Sequence variants of a minibinder against Coemansia Zincin

Target, Zincin from Coemansia: MVLVLNQQRLVWLPLRSIKRQIEILLECSGYAGWDVGVHFIDNQRIQNLNRQYRMKDSATDILSFPFHETVSPESFRRHATTEDDRNLGDMFLAMPYIMHHCKANGESLAGHLPVLLTHGLCHLMGYDHEHDADYLRMISREKEILHKLRTRSFAFPF

Starting binder: MTVQEELVNMMLQAFMEQKESLNQPATEEEKKIAKEIFNKVYDVQVGKDPEENEKEIKELLAKLPKPSRKIVKRPMALLTNIVKKKLAAAAQ

Folding the sequences together gives this model.
């Protein structure tokens, strides 16, 4: 089940359409019907999380908290043996930070948000950036998922 | 505000918003019970009386209506994950 929690009022969000896009991204990634939490927050809240989780006292665009501690994305599904274990975990997006990025780079939120959501989902599936080979695998997976999304007729109402 | 208070407030907000989205707003008693659960979940993860606090969490869960028991478990799991990651980062 996709859970979308909007805990900020600085950026208007079409939550039903966003929830639907996340459901499609899960289908495109082979995790249809899995639980995932997506939290839209402000910069102060993500700065607090970043300080506590990564020991950095700064804002960022997204933080991901995987439900499973897996050794690889290839073995991830084998560790989820019950229906209650069909949980990818949660991600937190700082909407004012993201909007500042979009404005600074001439990108629309509708164009950028699915890229961020896909990036967050890959983290929840056990991909990481720590080494160059891992980074290339993650980028390849992100491109695959985003390609499948584009073959689905879906438009944000932004 | 302490780290514990900040995290517990985030989980409580998540619980309340989930209840709102289902047209089942959390009662003041449910909020009080949920907040107490989240504080004890934090205490378990940091090693403060973990066996006693785990027992009390089960008792507090039983005081919630069954729909709210199901809803509160997700932010409980999230809080556990956040605190575990924080402790792992600090140990390096």

All structures and binding changes described here come from computational prediction, and none is measured.

1. What M10R does to predicted binding is weaken it severely. In the starting design, binder M10 on helix 1 rests against target L49 and F92, whereas the arginine variant cannot be placed on the target with confidence. A long, positive side chain is probably unwelcome beside these nonpolar residues and near target R45. The starting design remains the parent, the best design so far and the basis for the next variant.

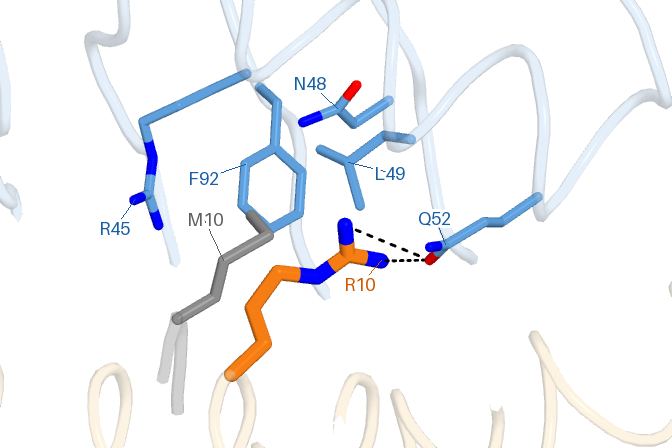
M10R near target R45, L49, Q52 and F92, with the old side chain in gray, the new one in orange and target residues in blue. Only one of the repeated predictions is pictured each time, with dashes for its possible hydrogen bonds; some don't hold up in repeat predictions, and the text doesn't count them.

2. Following K85R, the modelled complex is about equally stable. Binder K85 on helix 4 lies against target Y53 and forms a salt bridge with target E69. Arginine keeps the Y53 contact but exchanges the salt bridge for a hydrogen bond to the Y53 backbone. The binder also shifts, making and breaking contacts elsewhere in ways that may cancel out. The parent is kept.

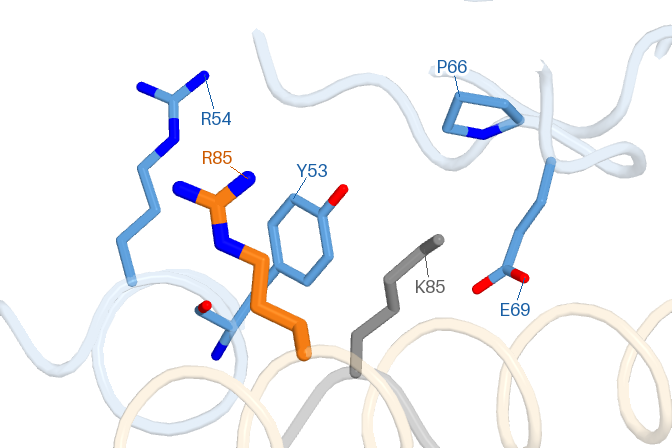
K85R beside target Y53, R54, P66 and E69.

3. Q18R is predicted to give a worse binder. Glutamine at this helix 1 position touches target L3, while arginine meets target M1 instead. Contact with the very end of the target chain may be a poor substitute for packing further along the strand. The mutation is dropped.

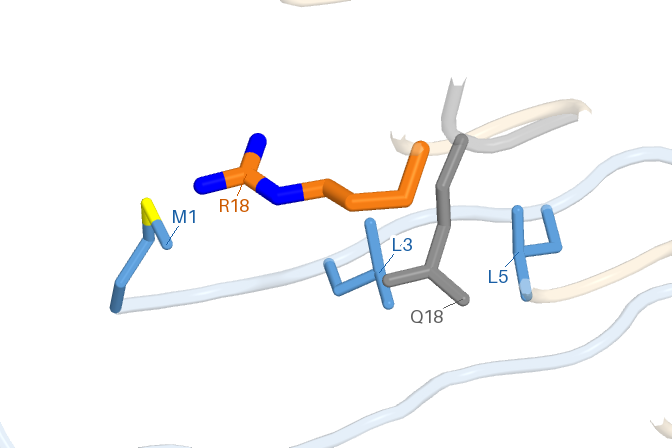
Q18R with target M1, L3 and L5.

4. With A14I+K85A, the binder is expected to grip the target far better. Binder A14 only grazes target L5 and Q7, but the larger isoleucine reaches target F92. Binder A85 stays against target Y53 without the lysine's salt bridge to target E69. The binder settles into a new position, where its M10 leaves target F92 for Q52, its E17 pairs with target R45 and its Q18 meets target L5, while its V3 and Q13 lose their packing. Covering an aromatic ring with isoleucine is a plausible source of the gain, although neither mutation is tested alone. This variant becomes the parent.

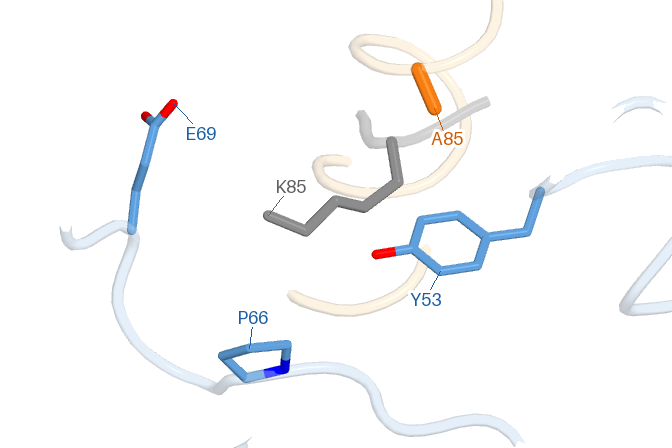
K85A near target Y53, P66 and E69.

5. The predicted effect of A77G+I82V is to weaken binding. Binder A77 sits against target F67, and glycine gives up that contact. Binder V82 still touches target Q52, Y53 and F65, as isoleucine does, but offers less nonpolar surface. Looser packing at either site could be responsible, as could glycine's tendency to destabilize a helix. Neither mutation is kept.

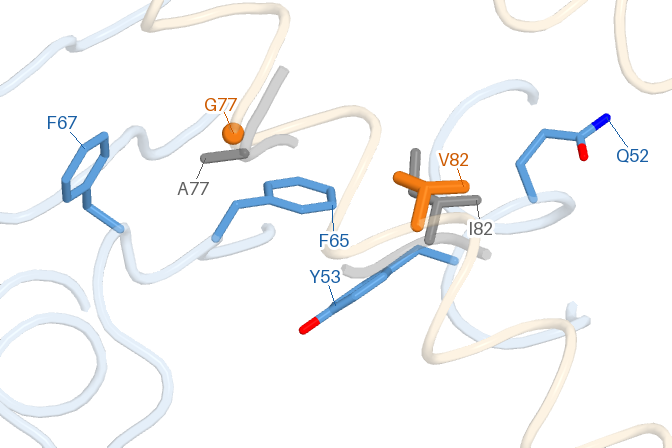
A77G+I82V facing target Q52, Y53, F65 and F67.

6. Following E17Y+K70N, the computed complex is much less stable. Binder E17 touches target Q7 and forms a salt bridge with target R45, whereas tyrosine lies on target L5. Binder K70 pairs with target D35, whereas asparagine finds no lasting partner. The binder also moves, taking its I14 off target F92 and onto L5 and H39. The lost charge pairs and the displaced isoleucine may all contribute, and the parent stands.

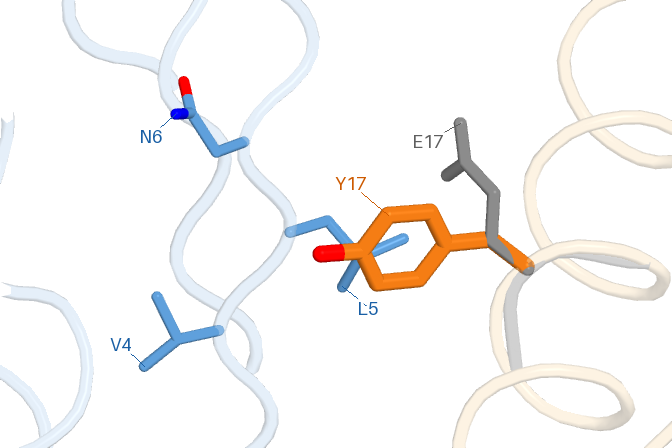
E17Y near target V4, L5 and N6, with the old binder superimposed on the new pose.

7. E17I+A85S is probably a neutral change for predicted binding. Binder I17 loses the salt bridge to target R45 but keeps contact with target Q7 and adds L5. Binder S85 remains against target Y53 and hydrogen bonds to its backbone. The salt bridge thus appears dispensable here, perhaps because the new contacts compensate. The variant is not carried forward.

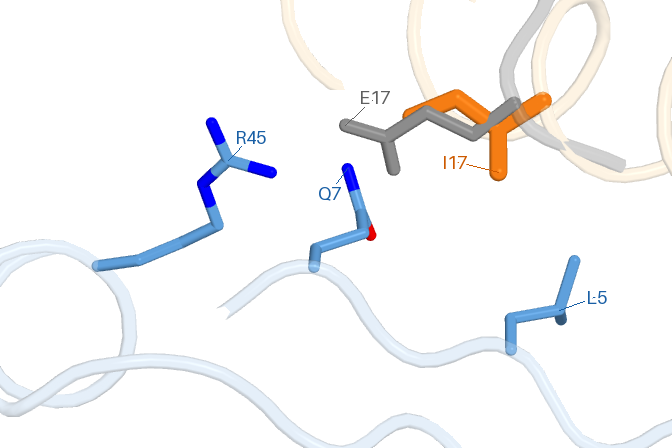
E17I among target L5, Q7 and R45.

8. With L22F+R74N, the modelled grip on the target is about the same. Phenylalanine at binder position 22 keeps leucine's contact with target L3 and extends to M1. At binder position 74, the salt bridge to target D90 gives way to hydrogen bonds with target N87 and D90 and packing against F67. A neutral polar group seems able to serve this site, at least in this pairing. The parent is unchanged.

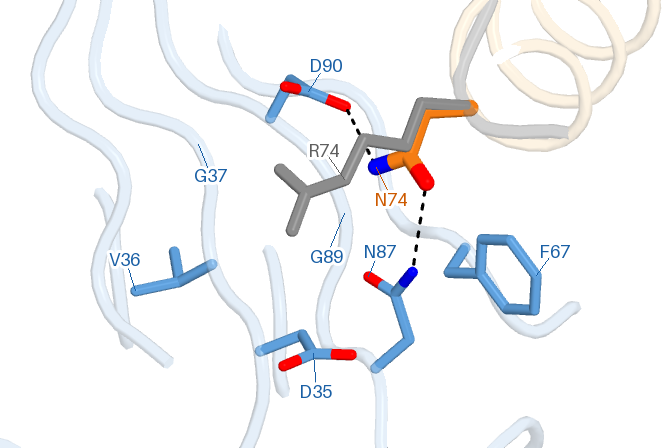
R74N surrounded by target residues including F67, N87 and D90.

9. What L78W does to computed binding is weaken it greatly. Binder L78 on helix 4 nestles against target F65 and F92. Tryptophan still touches these rings and also meets target D90, while further along the helix binder A85 parts from target Y53. The bulky indole may keep helix 4 from seating closely. Leucine is retained.

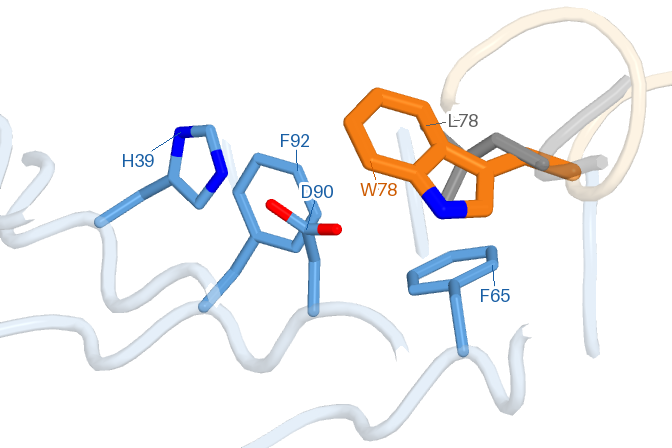
L78W against target H39, F65, D90 and F92.

10. Following Q18D, the complex is predicted to be about as stable as before. Binder Q18 contacts target L3, L5 and H39, and the shorter aspartate keeps only L3. The contacts do not explain why this costs so little, although aspartate does preserve the L3 contact that arginine loses in variant 3. The parent keeps its glutamine.

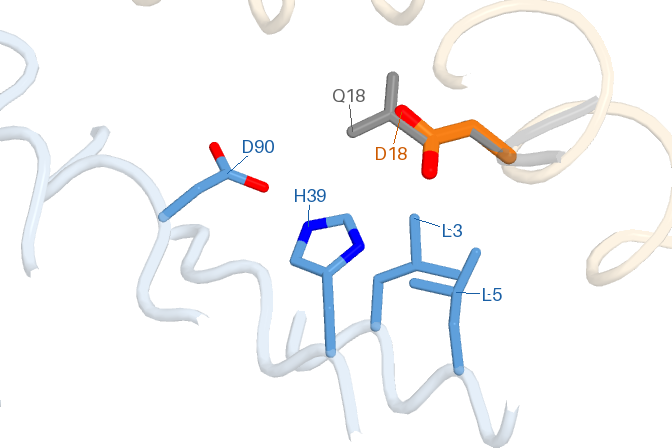
Q18D with target L3, L5, H39 and D90.

11. Q13E+K73R is expected to make a far worse binder. Binder Q13 only brushes target R45, and glutamate forms a salt bridge with it. Binder K73 lies along target F67, but arginine holds no steady contact. The pose changes, with binder E17 losing its own bridge to target R45 and binder I14 leaving target F92. The new charge pair may simply replace an existing one while useful packing is lost, though the two mutations cannot be judged separately. Both are discarded.

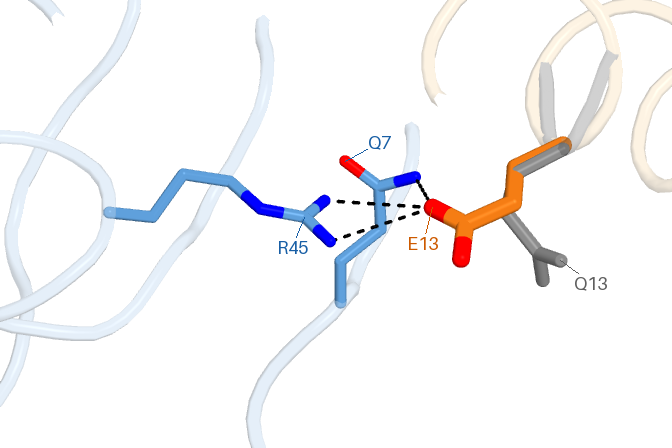
Q13E near target Q7 and R45, with the old binder superimposed on the new pose.

12. With Q13D+A89I, the binder's predicted hold on the target is much poorer. Binder D13, like glutamine, hardly reaches target R45. Binder A89 skims target M55, and isoleucine packs against both R54 and M55. Meanwhile binder M10, S21 and L22 lose touch with target Q52, L5 and L3, respectively. Extra bulk at the end of helix 4 may disturb the fit, or aspartate, a poor helix former, may unsettle helix 1. The parent stays.

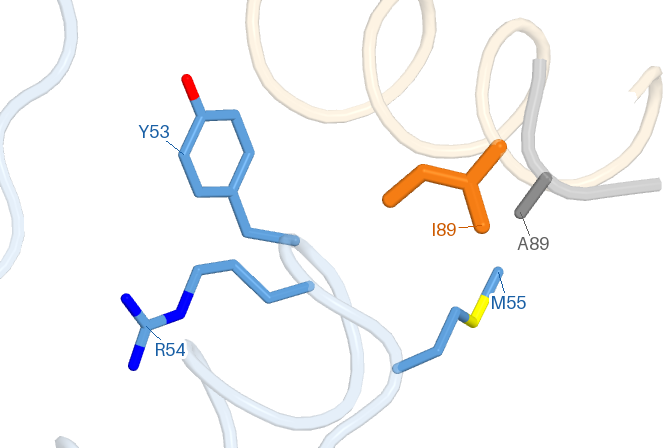
A89I beside target Y53, R54 and M55.

13. What L78M does to predicted binding is strengthen it. Methionine contacts target F65 and F92 just as leucine does, and the new contacts arise elsewhere: binder Q18 hydrogen bonds to target H39, binder L22 reaches target M1, and binder N81 meets target Y53. A flexible, unbranched side chain probably adapts better to the aromatic rings and lets helices 1 and 4 settle. This variant becomes the parent.

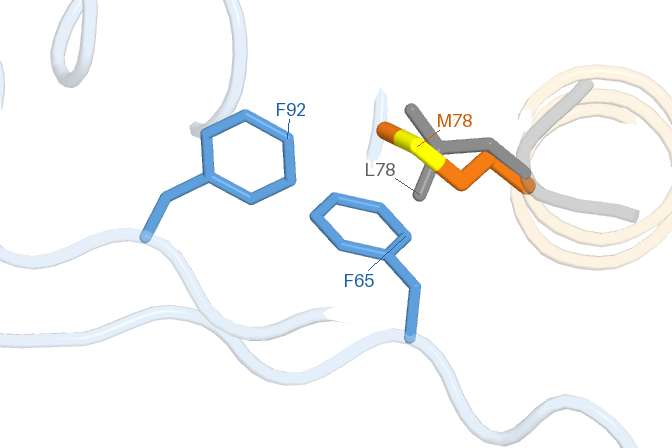
L78M against target F65 and F92.

14. Following E29K, the stability of the modelled complex is essentially unchanged. Binder position 29 lies on helix 2, and neither glutamate nor lysine makes lasting contact with the target, which probably explains why reversing the charge matters so little. The mutation is not adopted.

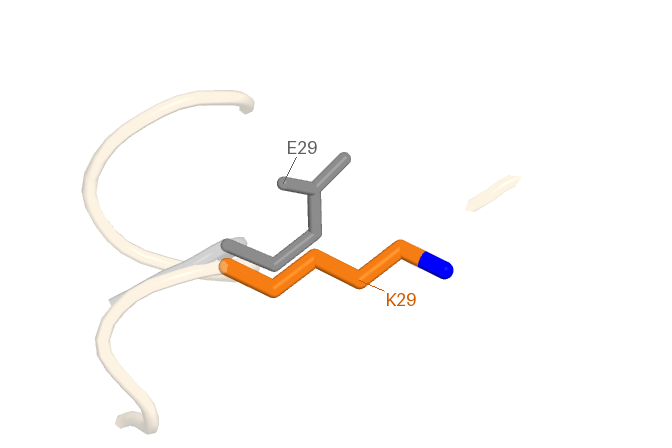
E29K, with no target residue near enough to be drawn.

15. M78R is predicted to yield a far worse binder. Binder M78 packs against target F65 and F92, but with arginine no reliable bound arrangement emerges. The likely cause is the cost of burying a charged group in a largely nonpolar site. Methionine is retained.

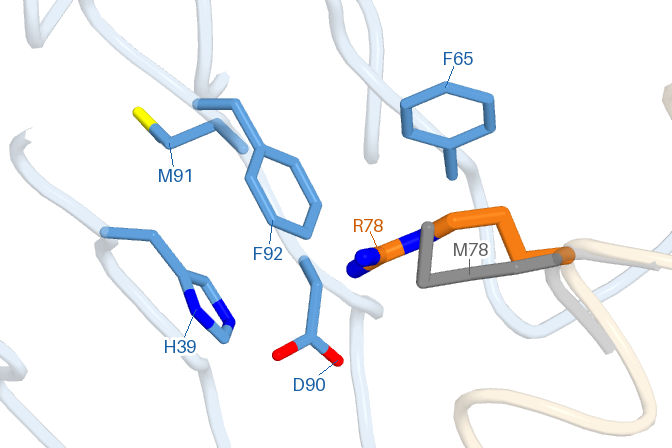
M78R superimposed on the earlier design's pose, near target H39, F65, D90 and F92.

16. With K84S, the binder is expected to grip the target about as well as the parent does. Binder K84 on helix 4 leans on target E69 and forms a salt bridge with it, while serine has no persistent contact. This charge pair seems to add little, as is common when water competes for both partners. The parent is kept.

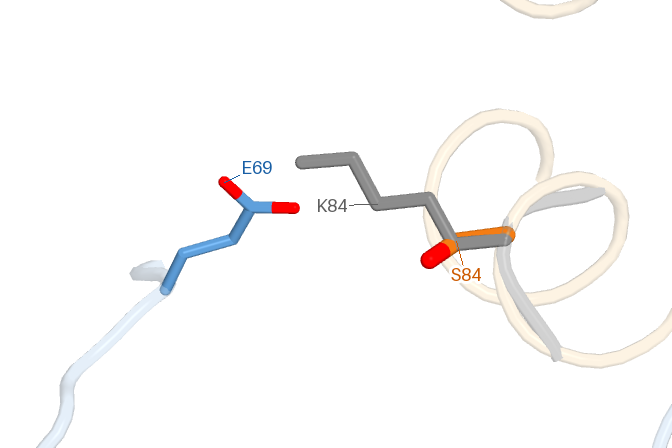
K84S opposite target E69.

17. M10E+L61M leaves predicted binding about as it is. Binder M10 touches target L49 and Q52, and glutamate keeps the L49 contact while forming a salt bridge with target R45. Binder position 61, on helix 3, has no steady target contact with either side chain. Together with variant 1, this suggests that the site near R45 accepts a negative charge more readily than a positive one, although the parents differ. Neither mutation is carried forward.

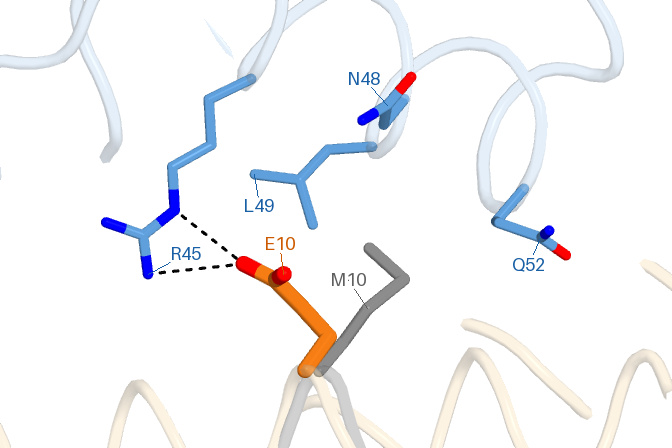
M10E among target R45, N48, L49 and Q52.

18. Following M78V, the predicted complex is far less stable. Valine still touches target F65 and F92 and also meets D90, but binder Q18 loses its hydrogen bond and packing with target H39, and binder M10 leaves target Q52. A short, β-branched side chain probably fills the site poorly and alters how helix 1 meets the target. The parent is retained.

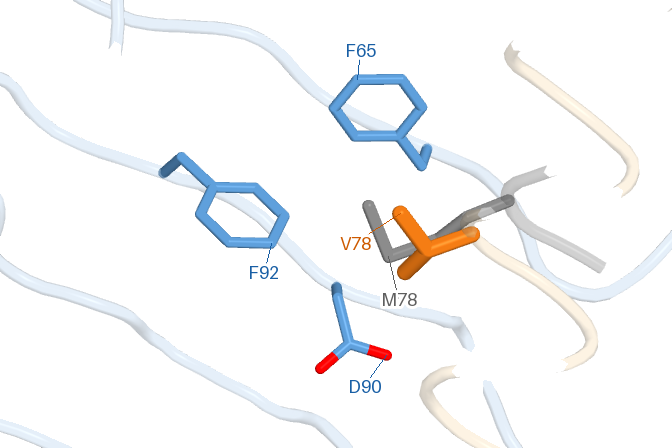
M78V near target F65, D90 and F92.

The best design overall is variant 13, which carries A14I+K85A+L78M and is predicted to bind far better than the starting design, with a confidently modelled interface.

Final binder: MTVQEELVNMMLQIFMEQKESLNQPATEEEKKIAKEIFNKVYDVQVGKDPEENEKEIKELLAKLPKPSRKIVKRPMAMLTNIVKAKLAAAAQ

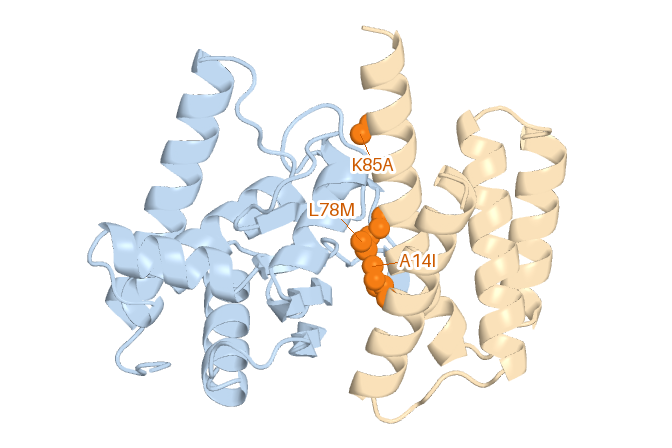
The final complex, with the target in pale blue, the binder in pale orange and the side chains changed by A14I+K85A+L78M as orange spheres.

The predictions favor a binder whose helices 1 and 4 cover target F65 and F92 with nonpolar side chains of well-matched size. Binder position 78 gives the clearest evidence: methionine is preferred to leucine, while bulky tryptophan, short valine and charged arginine are strongly disfavored. Isoleucine at binder position 14, against target F92, is favored in combination with alanine at 85, against target Y53. Binder A77 and I82 extend the packing over target F67, F65 and Y53, and shrinking them together weakens predicted binding.

Around this core the predictions allow more variety. Binder position 10 accepts methionine or glutamate, and position 18 glutamine or aspartate, but arginine is disfavored at both. The salt bridge from binder K84 appears expendable, and those from binder E17 and R74 can each be given up in variants that gain other contacts. The combinations to avoid are E17Y+K70N and Q13E+K73R, both of which draw binder I14 away from target F92, and Q13D+A89I, which loosens the contacts of helix 1. On the whole, the predictions favor preserving the fit over the target's aromatic residues above adding charge pairs at the edge.